Target: antitoxin Xre/MbcA/ParS-like toxin-binding domain-containing protein from *Subtercola boreus*, possibly one domain of it: MLTLPVSDPAVMGQVGALLRRRRAVKEYAAALSRARDVVSPAAAAAAQARENLIRVVRDEFGLHTSTQVATLMGSRSPGRSLASGLRTAGRLLFIRRLNAYQYPGFQFDGSGRIRPVIAPLIRLAKERGWDVEDAGLWLLSGTRYLHGDRPVDHLDNPEVVLEAAGEAWAQKW

Starting binder, a nanobody: EVQLVESGGGLVQAGESLRLSCAASGSNIGFNFVGWYRQPPGKQREGVAAIFGFFGLVYAESVKGRFAISKANAKNTVYLQMNSLRPEDTAVYYCKVGEGGRDYWGQGTQVTVSS

Predicted structure:
Amino acid sequence: MLTLPVSDPAVMGQVGALLRRRRAVKEYAAALSRARDVVSPAAAAAAQARENLIRVVRDEFGLHTSTQVATLMGSRSPGRSLASGLRTAGRLLFIRRLNAYQYPGFQFDGSGRIRPVIAPLIRLAKERGWDVEDAGLWLLSGTRYLHGDRPVDHLDNPEVVLEAAGEAWAQKW
Amino acid sequence: EVQLVESGGGLVQAGESLRLSCAASGSNIGFNFVGWYRQPPGKQREGVAAIFGFFGLVYAESVKGRFAISKANAKNTVYLQMNSLRPEDTAVYYCKVGEGGRDYWGQGTQVTVSS
């Protein structure tokens, strides 16, 4: 687990601070090129691909803080414990940013409820060896199991999304 | 059709390093499963390292701490960094990309580690 930003601002070997911001993604790639004896070109390319997907989530659906999740879900005293509890229980998708968690907006319906597909999707990811963040970002990718559609555009149809994920994540080591 | 081409194998002395590459064409590796397998002389093919998604890393016990798998999606390429090589690492190394229930294999690259 990464340390909180307040408690460990000196964890400067992590590129996470640069990854929190849209502008930082471009400067992150440039900084990694200049620091080539620290990070390989393959690691830099993988980090950039992941950041592009996170940017799509933010721009299209929003990324919520823990307190924003509590407000969205109707809490009268919005704090961080509601989102954190749901996350640790396997009930919310999340993106880990430096020293905070952000929660993709697509997983909530118009009433502020978590879509029924989310918890089963997280459980399936864990059963198949997938990181939960990767599972959430996968929803942005067109898949042949939905005729090229993105799973994120079908979240109101849990059976379809879970079947597509089950096919896409079928590999065994 | 997906095609995989391994490179980077060769003859090295024990304790040295090699980096294997697997260039994919015909499909983006994206979130697809990627893995390295090896077949030692006279033995069955065995798993070495794999990635599920972007960061779901798995390693065979015999290579943990010495080998590192990675993928560069922008280059559509999978890598295996092999450090502290031992004679028992001698094998033909194969790259695999899994697309759903379909497996695609490279032709293999020979790695030979001498004493």

Every structure and every effect on binding reported here was computed, the effects coming from a structure prediction model's scoring of the interface, and none was measured. Residues are numbered sequentially along each chain as shown.

## Step 1: positions 52, 55, 101 and 102

Four mutations were made together: F to R at position 52 and F to S at position 55, both in CDR2, and G to R at position 101 and R to D at position 102, both in CDR3. In the starting design, F52 lay against target G129, W130 and W173. F55 packed on target R50, and its backbone hydrogen-bonded to D134. G101 made only marginal contact, while R102 sat near target R144, a residue of the same charge, with its backbone bonded to Q171.

Variant F52R, F55S, G101R, R102D: predicted affinity gain. All four mutations were carried forward, and this design became the template.

In the model, R52 hydrogen-bonded to the backbone of target R128 and still packed on G129 and W130, and S55 hydrogen-bonded to D131 and D134. R101 formed a salt bridge with target E167, and D102 formed one with R144. Replacing a like-charge pair with opposite charges probably helped, but the four contributions cannot be separated.

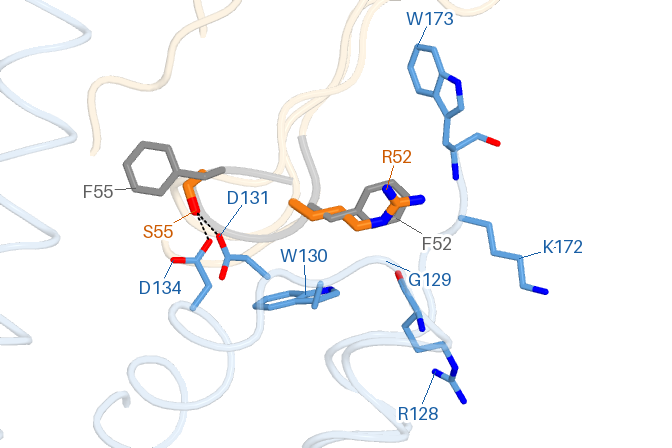
The F to R mutation at position 52 and F to S at position 55, with the old side chains in gray, the new ones in orange and target residues, including R128, W130, D131 and D134, in blue. Dashes in these pictures mark polar contacts in a single prediction; some don't hold up in repeat predictions, and the text doesn't count them.

## Step 2: position 101

The mutation was R to I at position 101, in CDR3. In the template, R101 formed a salt bridge with target E167 and also packed on E167 and A170.

The R101I variant is likely to bind the target less avidly than the template, which was kept.

I101 was left with only slight contact with target Y145, E167 and Q171. Isoleucine has no charge to offer E167, and loss of the salt bridge is the likely reason for the predicted decline.

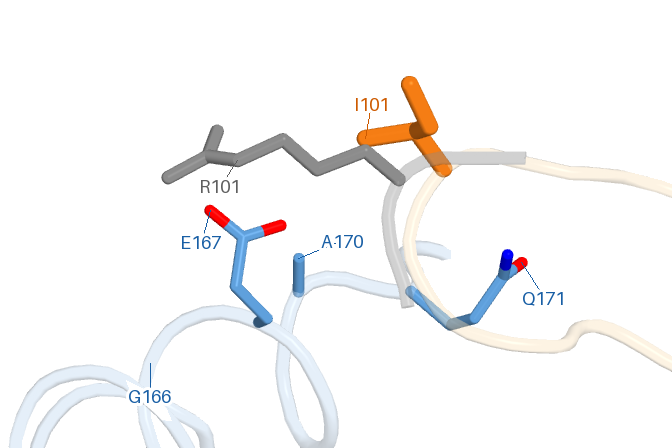
R to I at position 101, shown with target residues G166, E167, A170 and Q171.

## Step 3: position 98

The mutation was G to Y at position 98, in CDR3. G98 came only marginally into contact with target Q171.

Under G98Y, predicted binding to the target was worse, and the template stayed as it was.

Y98 did pack on Q171, and the backbone of G100 gained a hydrogen bond to target Y145. Elsewhere, K96 lost its hydrogen bond to Q171, the backbone of E99 lost its bond to R144, and R52 no longer packed on G129. The bulk of tyrosine may have disturbed these neighboring contacts, at a greater cost than its own contact repaid.

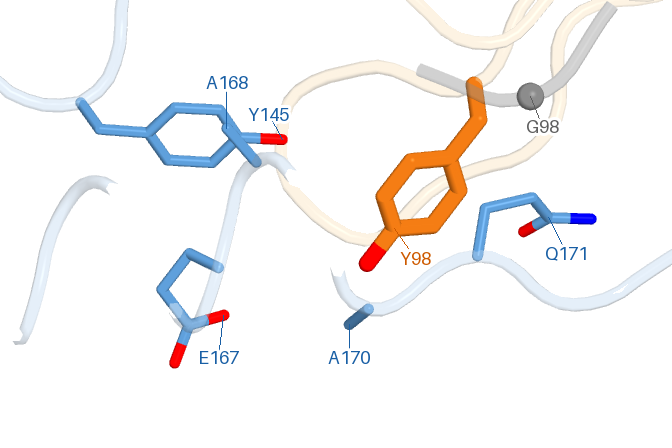
G to Y at position 98, shown with target residues Y145, E167, A168, A170 and Q171.

## Step 4: position 100

The mutation was G to V at position 100, in CDR3. G100 contributed a hydrogen bond from its backbone to target Q171.

Verdict on the G100V variant: a severely impaired binder, by prediction. The template was retained.

The model did not settle on a reliable placement for this variant, so its contacts cannot be read. Glycine has no side chain, and the likeliest explanation is that valine's added bulk was poorly tolerated at this point.

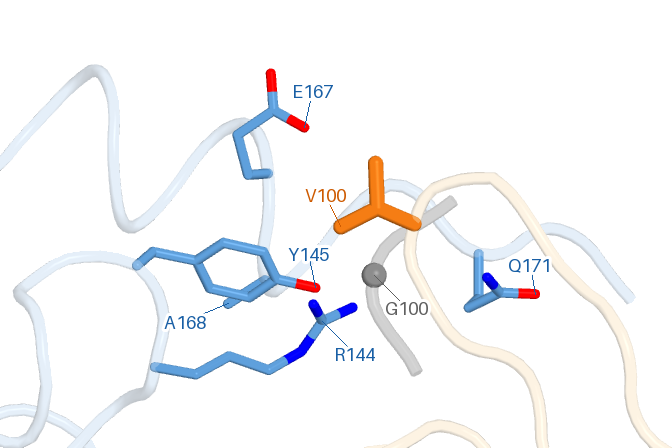
G to V at position 100, shown with target residues R144, Y145, E167, A168 and Q171.

## Step 5: position 99

The mutation was E to Y at position 99, in CDR3. E99 packed on target R144, and its backbone hydrogen-bonded to the same residue.

Next to the template, the E99Y variant was predicted to bind the target worse, and it was not carried forward.

Y99 made only passing contact with target R144, Y145 and Q171, and the backbone bond from neighboring D102 to Q171 disappeared. Tyrosine lacks the negative charge that suits glutamate to a position beside an arginine, which probably accounts for at least part of the loss.

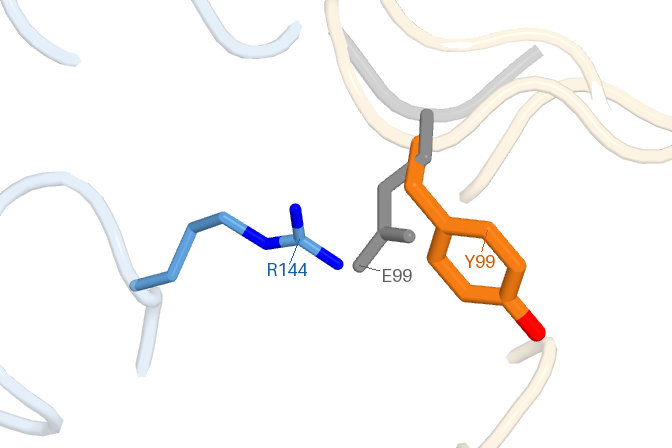
E to Y at position 99, shown with target residue R144.

## Step 6: position 55

The mutation was S to N at position 55, in CDR2. S55 hydrogen-bonded to target D131 and D134 through its side chain, and to D134 through its backbone as well.

Variant S55N: predicted affinity parity. The template was left unchanged.

N55 kept the backbone bond to D134 and packed on target R50 and D131, though its side chain no longer hydrogen-bonded to either aspartate. The backbone of E99 gained a bond to Y145. Both side chains are small and polar, which may be why one could stand in for the other.

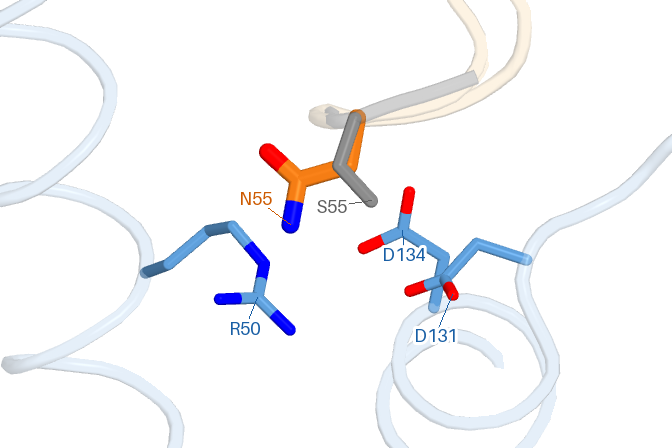
S to N at position 55, shown with target residues R50, D131 and D134.

## Step 7: positions 52, 54, 99 and 101

Four mutations were combined: R to S at position 52 and F to I at position 54, in CDR2, with E to D at position 99 and R to N at position 101, in CDR3. R52 bonded to the backbone of target R128 and packed on G129 and W130. F54 packed on A49, R50 and L53, with a backbone bond to D134. E99 contacted R144, and R101 was paired with E167.

The R52S, F54I, E99D, R101N variant is likely to bind the target far less avidly than the template, which remained in place.

No trustworthy arrangement of the complex was obtained, so there are no new contacts to interpret. The loss cannot be assigned to any one mutation, although R to N at position 101 would remove the charge facing E167.

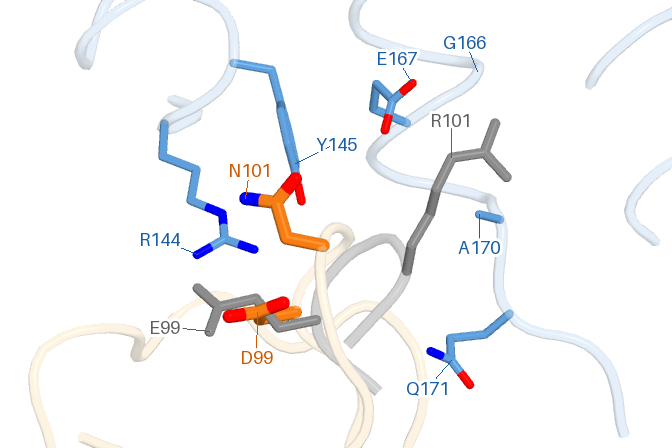
R to N at position 101 and E to D at position 99, laid onto the earlier design's pose, with target residues R144, Y145, E167, A170 and Q171 among those drawn.

## Step 8: positions 54, 55, 56 and 98

This step combined F to L at position 54, S to F at position 55 and G to I at position 56, all in CDR2, with G to A at position 98, in CDR3. F54 packed on target A49, R50 and L53, and S55 hydrogen-bonded to D131 and D134. G56 and G98 made slight contact with D134 and Q171, respectively.

Under F54L, S55F, G56I, G98A, predicted binding to the target was much worse. None of the mutations was kept.

The predicted pose was again too uncertain to yield contacts. Phenylalanine at position 55 would give up the polar side chain facing two aspartates, but its share of the loss is unknown.

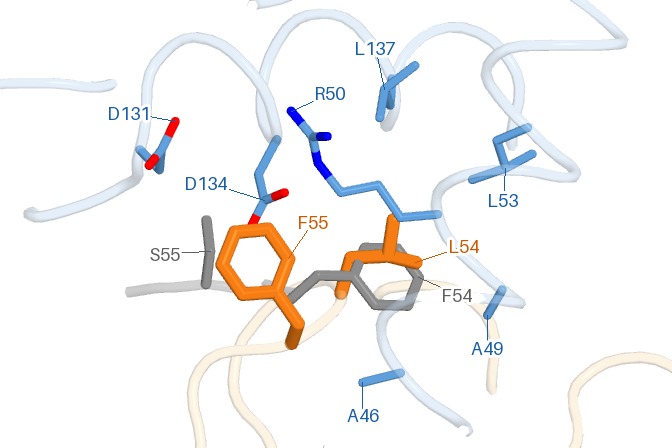
F to L at position 54 and S to F at position 55, with target residues A49, R50, L53, D131 and D134 among those drawn.

## Step 9: position 54

The mutation was F to M at position 54, in CDR2. F54 packed on target A49, R50 and L53, while its backbone hydrogen-bonded to D134.

Verdict on the F54M variant: an improved binder, by prediction. M54 was carried forward into the template.

M54 made the same listed contacts as F54, including the backbone bond. The contacts therefore do not explain the gain; they show only that methionine, also large and nonpolar, could fill the same role.

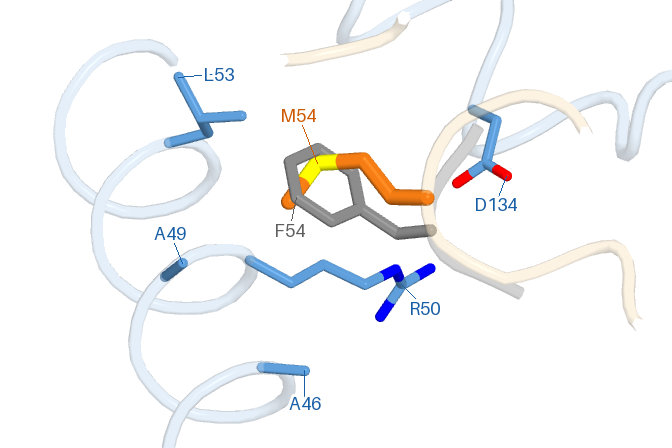
F to M at position 54, shown with target residues A46, A49, R50, L53 and D134.

## Step 10: position 31

The mutation was F to Q at position 31, in CDR1. F31 had one of the broadest footprints in the interface, packing on target L53, W130, D134, L137, W138 and S141.

Next to the template, the F31Q variant was predicted to bind the target far worse, and the template was retained.

Q31 packed only on W138 and hydrogen-bonded to S141. R52 shifted its bond from the backbone of R128 to that of G129. Glutamine is polar and not aromatic, so the single new bond probably could not make up for the lost packing.

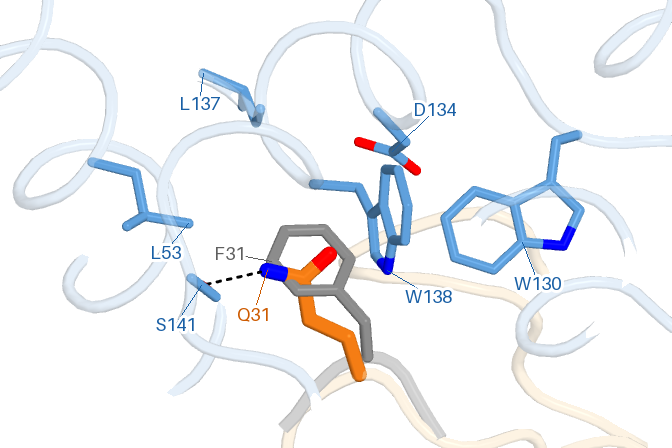
F to Q at position 31, shown with target residues L53, W130, D134, L137, W138 and S141.

## Step 11: position 52

The mutation was R to M at position 52, in CDR2. R52 hydrogen-bonded to the backbone of target R128 and packed on G129 and W130.

Variant R52M: predicted affinity parity. The template kept its arginine.

M52 packed on W130 alone. Its nonpolar side chain may have suited the tryptophan well enough to offset the lost hydrogen bond, which suggests that a positive charge is not essential here.

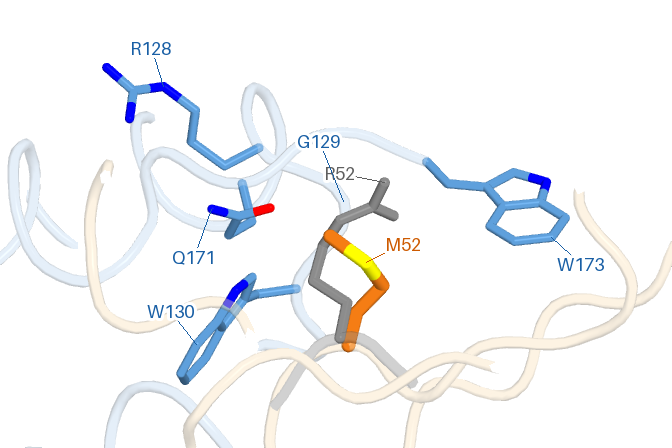
R to M at position 52, shown with target residues R128, G129, W130, Q171 and W173.

## Step 12: position 33

The mutation was F to Y at position 33, in CDR1. F33 packed on target Q171 and W173.

The F33Y variant is likely to bind the target about as well as the template, which was not changed.

Y33 packed on the same two residues. Tyrosine keeps the aromatic ring, and its added hydroxyl made no listed hydrogen bond, in keeping with the neutral result.

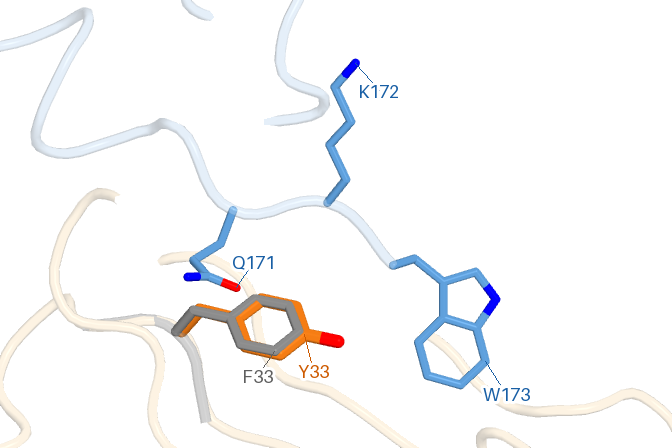
F to Y at position 33, shown with target residues Q171, K172 and W173.

## Step 13: position 31

The mutation was F to H at position 31, in CDR1, where F31 packed on target L53, W130, D134, L137, W138 and S141.

Under F31H, predicted binding to the target was worse, so F31 stayed.

H31 kept its packing on L137 and W138 and gained a hydrogen bond to S141, but lost contact with L53, W130 and D134. Histidine is aromatic yet smaller and more polar than phenylalanine, a likely reason that it covered less of this surface.

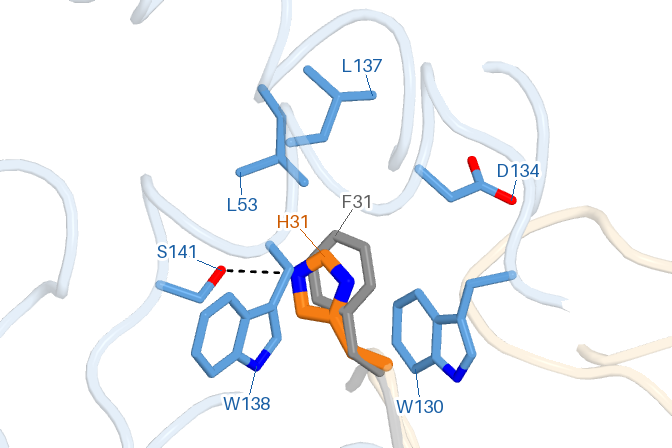
F to H at position 31, shown with target residues L53, W130, D134, L137, W138 and S141.

## Step 14: position 31

The mutation was F to I at position 31, replacing the same broad set of phenylalanine contacts with a nonpolar side chain that has no ring.

Verdict on the F31I variant: a severely impaired binder, by prediction. The template was unchanged.

I31 had only slight contact with W130, W138 and S141. R52 lost its bond to the backbone of R128, and M54 no longer packed on A49 or R50. Isoleucine is nonpolar but smaller than phenylalanine and not aromatic, so greasiness alone was probably not enough at this position.

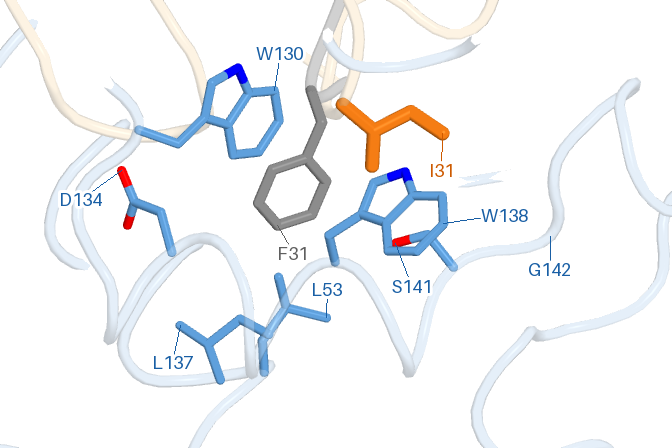
F to I at position 31, with target residues L53, W130, L137, W138 and S141 among those drawn.

## Step 15: positions 52, 54, 55 and 56

Four CDR2 mutations were combined: R to K at position 52, M to L at position 54, S to F at position 55 and G to R at position 56. R52 bonded to the backbone of target R128 and packed on G129 and W130. M54 packed on A49, R50 and L53, S55 hydrogen-bonded to D134, and G56 made slight contact with D134.

Next to the template, the R52K, M54L, S55F, G56R variant was predicted to bind the target far worse, and none of its mutations was adopted.

The loop's contacts were rearranged. F55 took over the packing on A49, R50 and L53, while L54 moved onto W130, D134, L137 and W138, and F31 lost its packing on W130, D134 and L137. K52 packed on W173 instead, and R56 added little. Competition between L54 and F31 for the same surface may have contributed, but the four mutations cannot be judged separately.

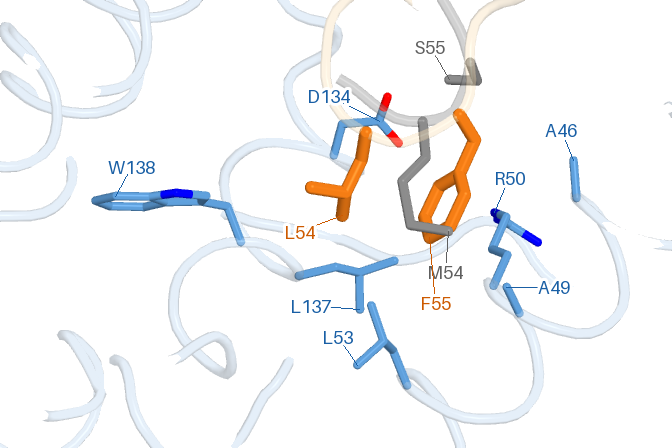
M to L at position 54 and S to F at position 55, with target residues A49, R50, L53, D134, L137 and W138 among those drawn.

## Step 16: position 58

The mutation was V to I at position 58, in CDR2. V58 packed on target W173.

Variant V58I: predicted affinity gain. I58 was carried forward into the template.

I58 packed on the same tryptophan. Isoleucine is slightly larger than valine and equally nonpolar, so a little more greasy surface against W173 is a plausible reason.

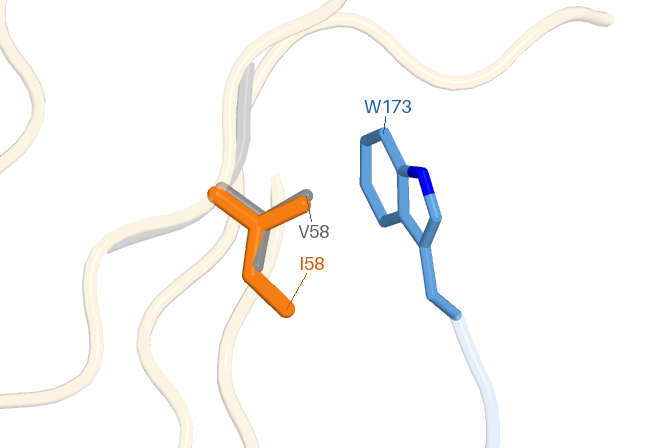
V to I at position 58, shown with target residue W173.

## Step 17: positions 31, 33, 53 and 101

This step combined F to I at position 31 and F to M at position 33, in CDR1, with G to N at position 53, in CDR2, and R to N at position 101, in CDR3. F31 had its broad set of contacts, and F33 packed on target Q171, K172 and W173. G53 made slight contact with W130 and D134, and R101 formed a salt bridge with E167 and packed on A170.

The F31I, F33M, G53N, R101N variant is likely to bind the target far less avidly than the template, which was kept.

The model gave no dependable pose from which to read contacts. F to I at position 31 had been predicted to be strongly harmful alone, so it may have contributed here; the effects of the other three remain unresolved.

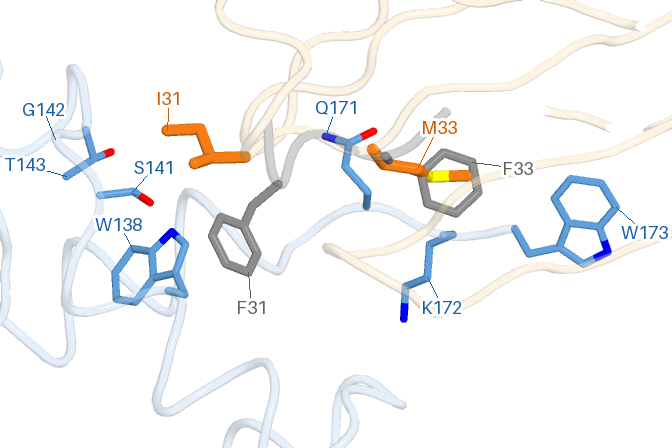
F to I at position 31 and F to M at position 33, with target residues W138, S141, Q171, K172 and W173 among those drawn.

## Step 18: positions 52, 54, 98 and 102

The mutations were R to P at position 52 and M to L at position 54, in CDR2, and G to A at position 98 and D to R at position 102, in CDR3. R52 bonded to the backbone of target R128 and packed on G129 and W130. M54 packed on A49, R50 and L53. G98 made slight contact with Q171, and D102 formed a salt bridge with R144 as well as a backbone bond to Q171.

Under R52P, M54L, G98A, D102R, predicted binding to the target was much worse, and the template stood.

P52 still packed on G129 and W130, but L54 kept only R50 from the old packing set. A98 packed on Q171, whereas R102 held no steady contact with the target, and E99 no longer packed on R144. Returning a positive charge to position 102, near R144, probably hurt, though its share cannot be isolated.

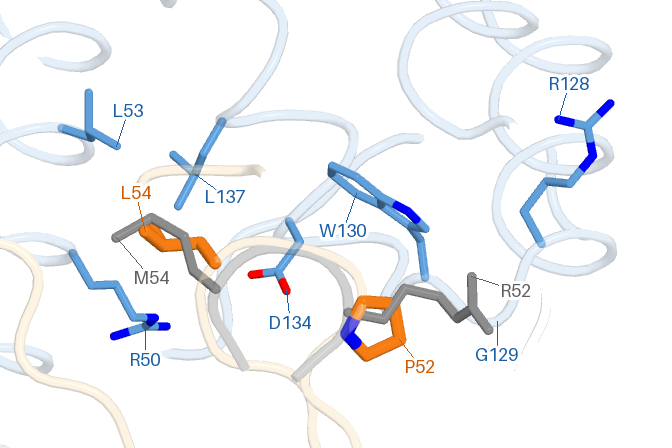
R to P at position 52 and M to L at position 54, with target residues R50, L53, R128, G129, W130 and D134 among those drawn.

## Final design

The best design overall was the template from step 16, which carries F52R, F54M, F55S, V58I, G101R and R102D relative to the start. Its predicted binding was far better than that of the starting design.

Final binder: EVQLVESGGGLVQAGESLRLSCAASGSNIGFNFVGWYRQPPGKQREGVAAIRGMSGLIYAESVKGRFAISKANAKNTVYLQMNSLRPEDTAVYYCKVGEGRDDYWGQGTQVTVSS

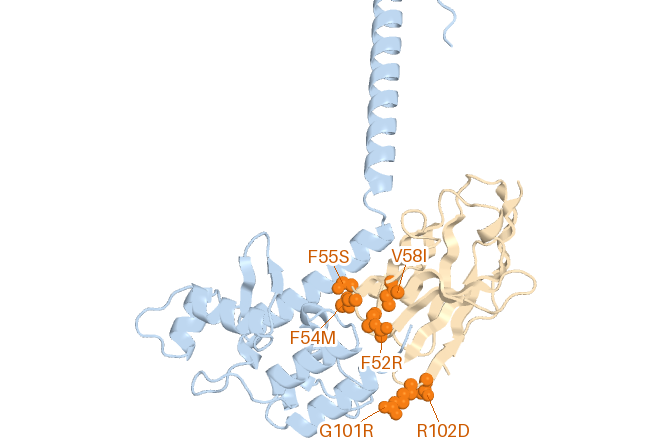
The whole final complex, with the target in pale blue, the binder in pale orange and the side chains that differ from the start as orange spheres.

## What this target favors in a binder

The predictions favor a large aromatic side chain at position 31, against target L53, W130, L137 and W138. Phenylalanine outranked glutamine, histidine and isoleucine, with histidine the least damaging of the three. Position 33 accepted phenylalanine or tyrosine against Q171 and W173.

In CDR2, position 54 favors methionine over phenylalanine, packed on A49, R50 and L53; leucine and isoleucine appeared there only within failing combinations. Position 58 favors isoleucine over valine against W173. A small polar residue suits position 55 beside D131 and D134, where serine and asparagine were equivalent. Position 52 tolerated arginine or methionine near W130.

In CDR3, charge should complement the target: a positive residue at position 101 for E167, and negative residues at positions 99 and 102 for R144. The evidence is clearest at positions 99 and 101, where single mutations that removed the charge were predicted to weaken binding. At position 102 it comes only from combined mutations.

Bulk at the CDR3 glycines is best avoided: valine at position 100 was predicted to be far worse, and tyrosine at position 98 worse. Substitutions at glycines 53 and 56 appeared only in failing combinations, so caution is reasonable there, but the cause is unproven.